# Fitting a minibinder to an Acidianus endonuclease domain

A phenylalanine stands out from one helix of the target, offering its ring to a binding partner. The target is a tRNA intron endonuclease catalytic domain-containing protein from Acidianus, and the partner is a 94-residue minibinder. Every structure here is computed, and every verdict on binding comes from a prediction of the interface, not a measurement.

Target sequence: MTETKVEELLTKIMSSKISEKDLQELQAIYSNDKNFWNKISVVIDLRLRSKKAKISSKVDNLIYLYDSSGKVIGIVIIYNENEPLKINEIFKFIEIAKSSNVDAYLAIIDKYGDITYYNLSEVSLSKG

Starting binder: MKLSEETEKKKKVVERIKELADKYGVELYFNSDGVELEFNEFKLIVKKASSIKLEKDDDSVEITFKDPDTGEEYHYKLYLWELEEYEKELDEEQ

Co-folded model of the target and the binder:
């Protein structure tokens, strides 16, 4: 329900047809989400890079990446530049990606809105 | 093909490392100059990174940063014994 409305608003943003009222509606949907504008910025950037990206409705600061069949193939977690990030957040995120057999990415947004992506991975000797 | 004891030992070590790293504030800091890894008074600065890779071993986790332009790798190894030694030094009473 809310996901459908969010998709409509994102489409308007990408086609440059979004109004001030539309933006207020989008902000209202995410009114208690401190990562609201970061998620919007990253999902739009990913879509402009021809990625099938959607904002997660279940997990805060997370974006899903899909292949052409609609299968989730990656996850993107979002953080701000110049804020400390405990290494355990990276460990936790990589473990989630590995258990779900998807690729993991970290998106860092600077104060100018520019986004840097990091590939996150784990190397182990074996998984029996 | 079978479960190995080495893999389970590494999982326990990694869990202990994660516990201590959380408690003692092993942090990453992203800024215009690159990626900083900070632990205690130790600081590693990697000017350019495009990926962060973890490798589990018997008694450590290695964090590797990769330069997107040159492919050079920068490594930082979190040893369980070093974290435990730090904890011992901090734990006076209690």
């Amino acid at each position: 329900m809310t996901e459908t409305k969010v998709e409509e608003l994102l489409t308007k943003i990408m086609s440059s047809k979004i109004s001030e009222k539309d933006l207020q509606e989008l902000q209202a949907i995410y009114s208690n989400d401190k990562n609201f504008w970061n998620k919007i910025s990253v999902v739009i950037d990913l879509r402009l890079r021809s990625k099938k990206a959607k904002i997660s409705s279940k997990v805060d600061n997370l974006i899903y990446l899909y292949d052409s069949s609609g299968k989730v193939i990656g996850i993107v977690i979002i953080y701000n530049e110049n804020e400390p990030l405990k290494i355990n957040e990276i460990f936790k995120f990589i473990e989630i990606a590995k258990s779900s057999n998807v690729d993991a990415y970290l998106a860092i947004i600077d104060k100018y809105g520019d986004i840097t992506y990091y590939n996150l991975s784990e190397v182990s000797l074996s998984k029996g | 093909m079978k479960l190995s004891e080495e893999t389970e030992k590494k999982k326990k070590v990694v869990e202990r490392i994660k516990e201590l790293a959380d408690k003692y504030g092993v942090e990453l800091y992203f800024n215009s100059d690159g990626v900083e890894l900070e632990f205690n008074e130790f600081k590693l600065i990697v000017k350019k990174a495009s990926s962060i890779k973890l490798e589990k071993d018997d008694d450590s986790v290695e964090i590797t940063f990769k330069d997107p332009d040159t492919g050079e790798e920068y490594h930082y190894k979190l040893y369980l014994w070093e974290l435990e030694e730090y904890e011992k030094e901090l734990d006076e009473e209690q």

That phenylalanine is the target's F91. The binder's strand 1 runs along target residues N82 to I87, and its strand 4 pairs with N119 to V123. Swaps always refer to the binder, and each mutant is compared with the baseline, the best design so far.

## 1. I63N

Is the interaction with the target likely to be reinforced by I63N? No, it is predicted to be badly undermined. I63, on binder strand 5, packs against the target's I87, but the asparagine mutant has no reliable bound arrangement. A polar amide probably sits poorly in these greasy surroundings, and may also unsettle the binder's fold. I63 stays.

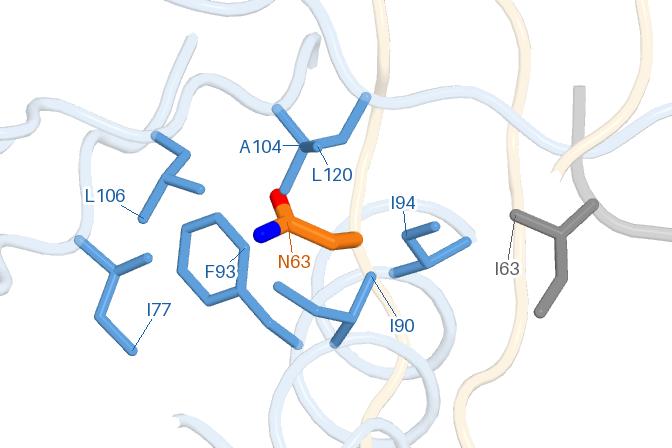
I63N is overlaid on the baseline pose near target I90, I94 and L120, with the old side chain gray, the new one orange and target residues blue. These views use one predicted model apiece and draw its polar contacts as dashes; some don't hold up in repeat predictions, and the text doesn't count them.

## 2. I52N

Would you expect I52N to loosen this binder's hold on the target? Yes, the modelled hold loosens sharply. I52, on strand 4, makes backbone hydrogen bonds with target N119 and S121 while packing on L120. With asparagine, the binder cannot be placed with confidence. Asparagine has the same backbone groups, so the likely problem is the loss of a hydrophobic, strand-favoring side chain. I52 is kept.

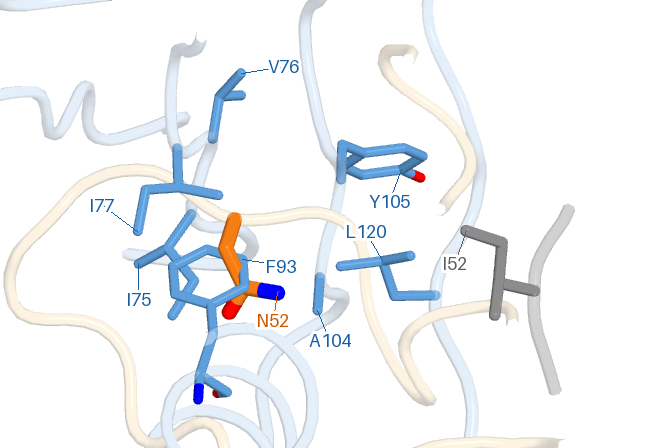
I52N is overlaid on the baseline pose, with target I77, F93 and L120.

## 3. S50N

Would S50N be considered an affinity-maturing change? Yes, it matures predicted affinity. Serine and asparagine at this end of strand 4 make the same backbone hydrogen bond to target N119, and the binder's A49 actually loses its packing on target Y118. The contacts do not explain the gain. S50N joins the baseline.

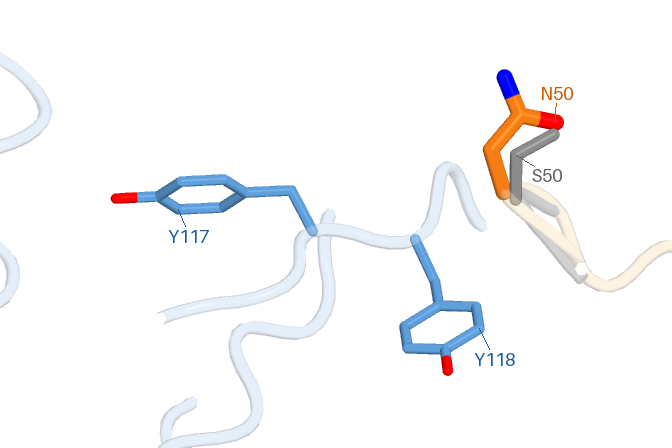
S50N is shown beside target Y117 and Y118.

## 4. F30R/N31H/L54R

What is the net effect on binding when the baseline takes on F30R/N31H/L54R? A large predicted loss, with no dependable pose. In the baseline, F30 on strand 1 packs against target L106, I108 and Y118, and L54 on strand 4 against F91 and I94. Loop residue N31 only grazes target E81 and N82. Putting charged arginines into hydrophobic patches is the probable cause, though no single swap can be blamed. All are dropped.

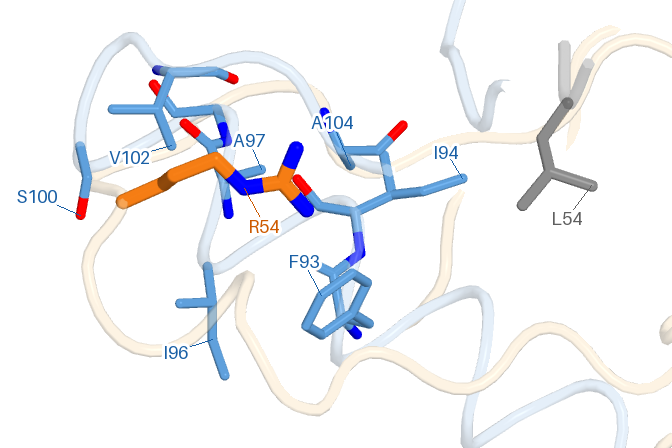
L54R is overlaid on the baseline pose, with target F93, I94 and A97.

## 5. N50V

Does N50V raise binding? It doesn't; it lowers predicted binding steeply. N50 bonds through its backbone to target N119, while the valine mutant yields no trustworthy complex. Position 50 directly follows a loop, and one possibility is that serine and asparagine allow a backbone shape that branched valine resists. N50 remains.

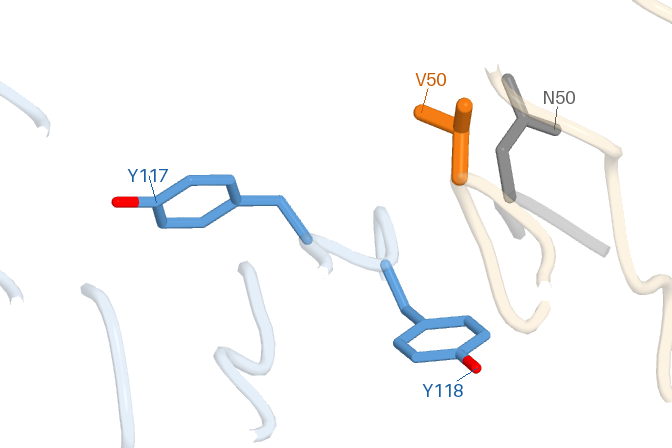
N50V is shown beside target Y117 and Y118.

## 6. K53S

Compared with the baseline, does the K53S version have improved binding? Yes, computed binding has improved. K53, on strand 4, packs on target V123, whereas serine only brushes S121 and V123. Less contact does not readily explain a gain, though shedding a long, flexible, charged chain may ease the strand pairing. K53S is carried forward.

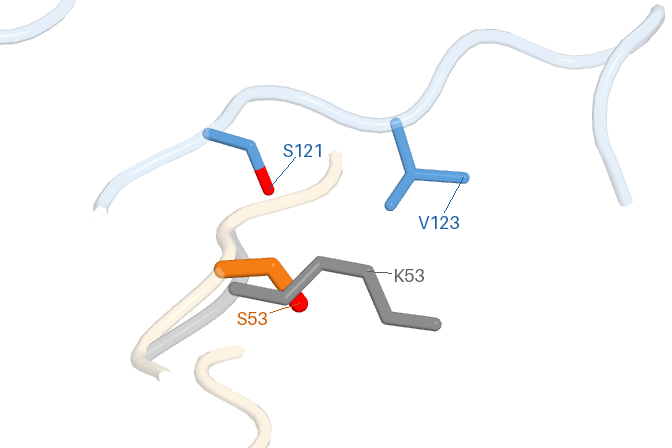
K53S is shown with target S121 and V123.

## 7. E27Y/Y29W/K56E

Is the interaction likely to be reinforced by E27Y/Y29W/K56E? Yes, it is predicted to be reinforced. On strand 1, E27 packs on target L85 and K86, while tyrosine covers P84 and K86. W29 lies over target N82, E83 and P84, as Y29 does. The binder's D22 also gains a hydrogen bond to the backbone of target N88.

On strand 4, K56E gives up salt bridges with target E95 and E122 and puts a like charge near E122. Broad aromatic faces against the proline-containing loop may outweigh that cost, but the swaps are not tested separately. All three enter the baseline.

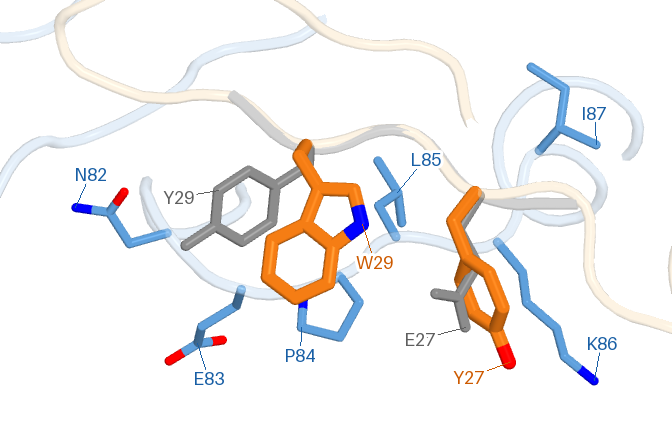
E27Y and Y29W are shown along target N82 to I87.

## 8. K10A/A49I/E56M

Would you expect K10A/A49I/E56M to loosen the hold? Yes, the predicted hold loosens. Position 10, on helix 1, has no lasting target contact as either residue. I49 packs on target Y118, which the loop alanine hardly reaches, and M56 replaces the repulsion near target E122 with packing on E122 and L125. These look like gains, but the binder's I52 loses its packing on Y118, perhaps displaced by I49. The cause is uncertain, and the baseline stands.

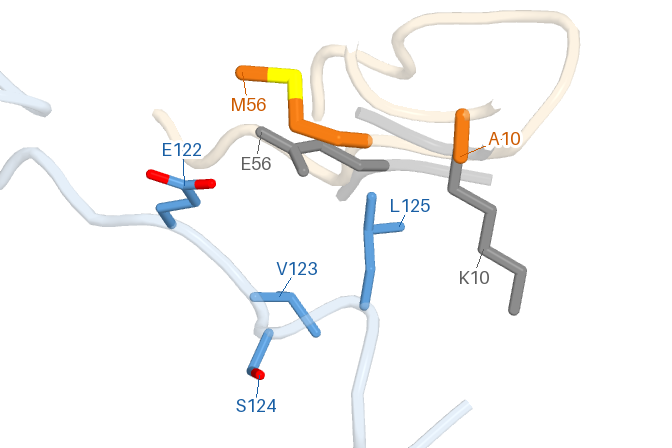
E56M and K10A are shown with target E122 to L125.

## 9. K18Y/S53G/L78M

Would K18Y/S53G/L78M count as affinity-maturing? No, it severely erodes predicted affinity and leaves no credible pose. In the baseline, K18 on helix 1 packs on target F91, bonds to the backbone of N88 and forms a salt bridge with E95. S53 rests on target S121, and L78 on strand 6 just skims F91. Glycine could weaken strand 4, or tyrosine could crowd the target helix, but this mutant cannot tell us which. None is kept.

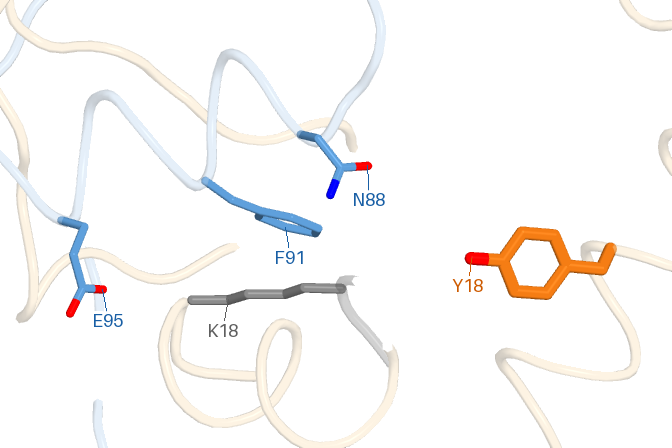
K18Y is overlaid on the baseline pose, with target N88, F91 and E95.

## 10. K18L/L54F/E62K

What is the net effect of K18L/L54F/E62K? Essentially none on predicted binding. L18 packs on target N88 and F91 but lacks the lysine's hydrogen bond and salt bridge. F54 keeps the leucine's contacts and also reaches target I87 and I90. Position 62, on strand 5, stays clear of the target.

Elsewhere, the binder's V14 and Y27 gain packing on target F91 and L85, respectively, while D22 loses its hydrogen bonds to K86 and N88. Added packing may offset the lost polar contacts. The baseline is unchanged.

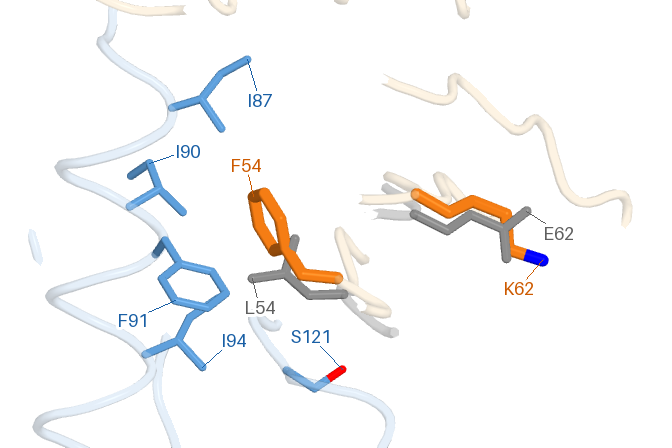
L54F and E62K are shown with target I87, I90, F91 and I94.

## 11. L54F

Does L54F alone raise binding? It doesn't; predicted binding is about flat. The ring again extends from target F91 and I94 to I87 and I90, with the backbone bonds to S121 and V123 intact. However, the binder's L28 loses its packing on I87. The larger side chain seems to redistribute contact in a space that leucine already fills adequately. L54 stays.

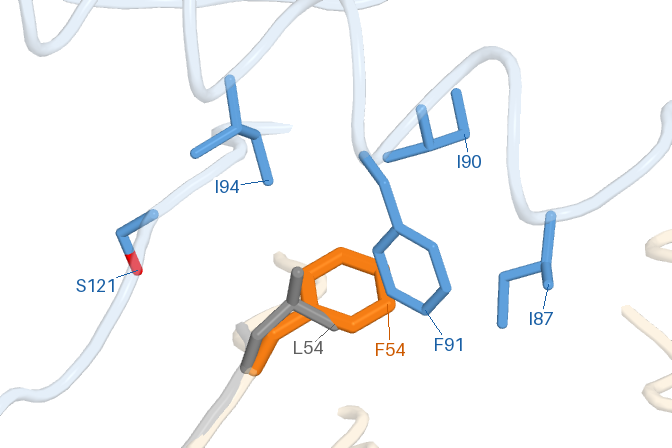
L54F is shown with target I87, I90, F91, I94 and S121.

## 12. V26F/Y27E/N31S

Does the V26F/Y27E/N31S version bind better than the baseline? No, modelled binding has declined greatly. In the loop before strand 1, F26 keeps the valine's backbone bond and packing with target I87. E27 touches target P84, L85 and K86, without the tyrosine's broad ring, and S31 is as marginal as N31. The binder's D22 loses its contacts with target N88.

These modest changes do not fully account for the drop. It is consistent with Y27 being useful, but bulk at position 26 could also be responsible. The mutant is discarded.

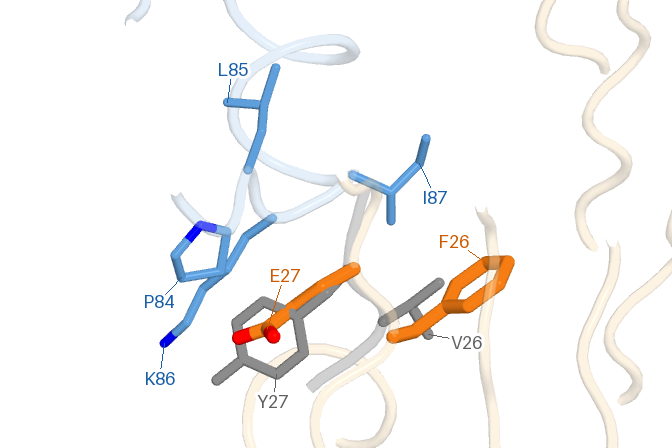
Y27E and V26F are shown with target P84 to I87.

## 13. D22H

Is the interaction likely to be reinforced by D22H? No, the prediction leaves it much as it is. D22, on helix 1, bonds to the backbone of target K86 and N88 and forms a salt bridge with K86. Histidine keeps the hydrogen bonds and packs on K86 in place of the bridge, which suggests that the negative charge is dispensable. D22 is retained.

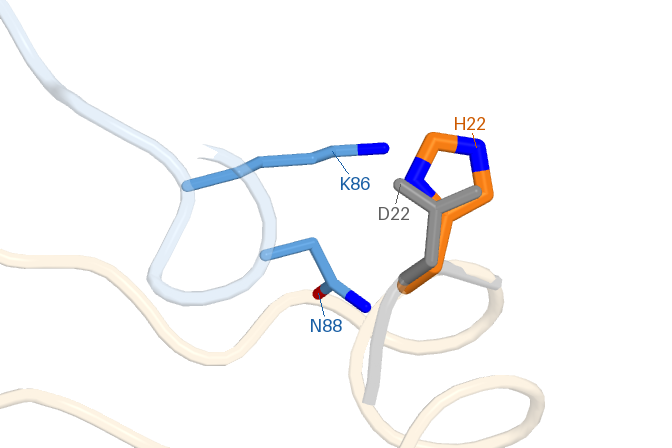
D22H is shown with target K86 and N88.

## 14. K18L/K48N/L54F

Would you expect K18L/K48N/L54F to loosen the hold? No, the computed hold is about the same. Loop position 48 makes no persistent target contact before or after. As in mutant 10, L18 and F54 pack against the target helix around F91, while the lysine's polar contacts and the hydrogen bonds of binder D22 disappear. Since L54F alone is neutral, the salt bridge from K18 to target E95 appears replaceable. The baseline stays.

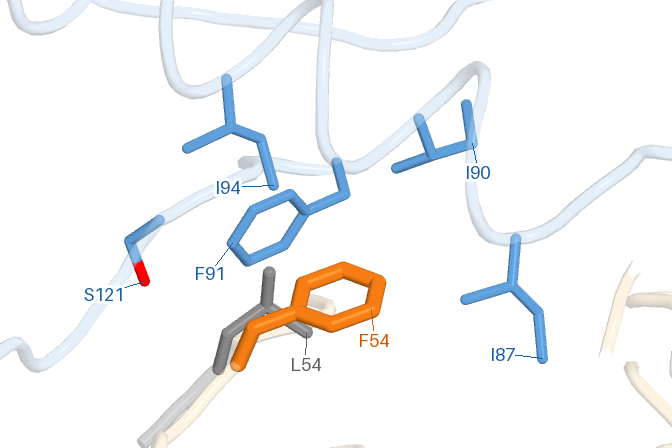
L54F is shown with target I87, I90, F91, I94 and S121.

## 15. V14A

Would V14A be considered affinity-maturing? No, predicted affinity stays roughly level. Neither valine nor alanine at this helix 1 position keeps in touch with the target, so trimming the side chain presumably costs the interface little. V14 remains.

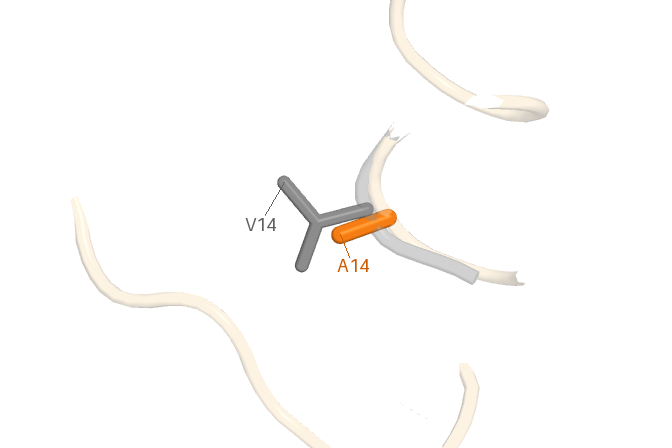
V14A is shown, with no target residue near enough to draw.

## 16. F30W/A49S/N50Y

What is the net effect of F30W/A49S/N50Y? A heavy loss in predicted binding. W30 keeps the phenylalanine's packing on target L106, I108 and Y118 and adds a hydrogen bond to Y118. S49, like alanine, scarcely meets Y118. Y50 keeps the backbone bond to target N119 and adds packing on T116.

Meanwhile, the binder's W29, S51 and I52 lose packing on target E83, N119 and Y118, respectively. The bigger rings may push their neighbors out of place, although neither is tested alone. The swaps are rejected.

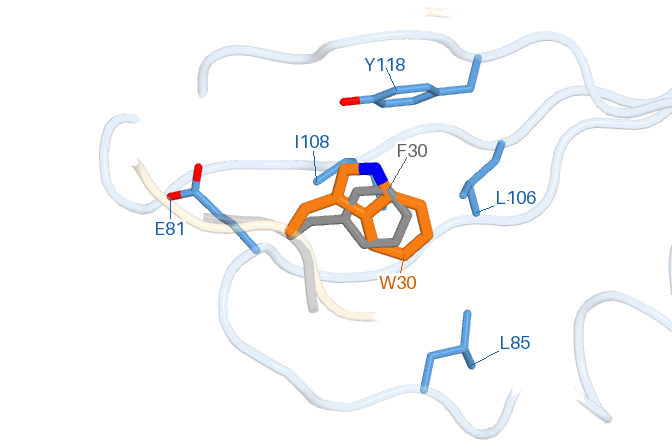
F30W is shown with target L85, L106, I108 and Y118.

## 17. K10F/N50D/I63T

Does K10F/N50D/I63T raise binding? It doesn't; predicted binding falls a long way, and no convincing complex forms. In the baseline, K10 has no regular target contact, N50 pairs with target N119, and I63 lightly touches I87. Threonine makes position 63 more polar, recalling I63N, while aspartate adds charge at the sensitive position 50. Either could be responsible, and K10F cannot be excluded. None is adopted.

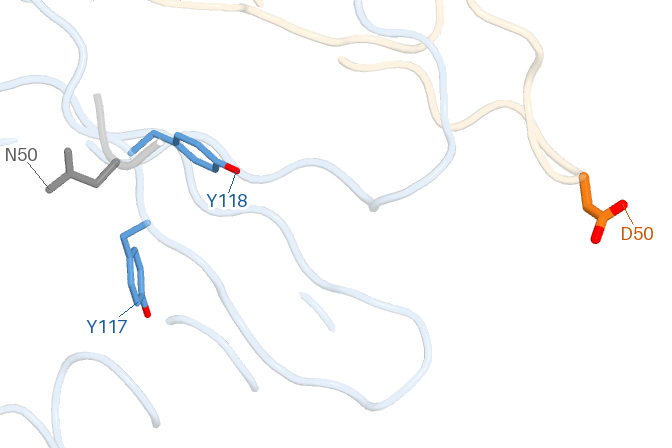
N50D is overlaid on the baseline pose beside target Y117 and Y118.

## What this target wants

The best design is mutant 7, which carries E27Y/Y29W/S50N/K53S/K56E. It has a confidently modelled interface and is predicted to bind far better than the starting binder.

Final binder: MKLSEETEKKKKVVERIKELADKYGVYLWFNSDGVELEFNEFKLIVKKANSISLEEDDDSVEITFKDPDTGEEYHYKLYLWELEEYEKELDEEQ

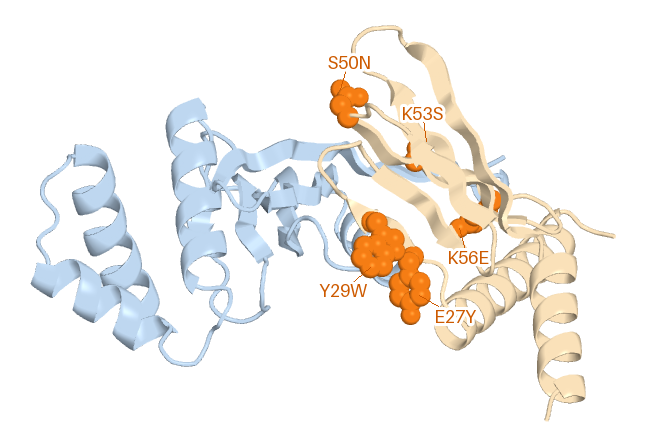
The final complex shows the target in pale blue and the binder in pale orange, with side chains that differ from the start as orange spheres.

The predictions favor a binder that pairs its backbone with both target segments, using positions 26, 28 and 30 along N82 to I87, and positions 50, 52 and 54 along N119 to V123. Hydrophobic side chains fill the space between. Binder F30 meets target L106, I108 and Y118, I52 meets Y118 and L120, L28 meets I87 and I90, and L54 meets F91 and I94. Phenylalanine serves about as well at 54, and isoleucine is favored at 63 despite its light contact.

Around this core, the predictions favor asparagine at binder position 50 and serine at 53. Aromatic rings at 27 and 29 suit the target's P84 loop, though their support comes only from combined swaps. Salt bridges from binder positions 18, 22 and 56 appear dispensable.

The clearest things to avoid are asparagine at 52 or 63 and valine at 50. Combined swaps also caution against arginine in the hydrophobic patches, glycine in strand 4, and extra bulk at 26, 30, 49 or 50, where a larger side chain may cost its neighbors their contacts.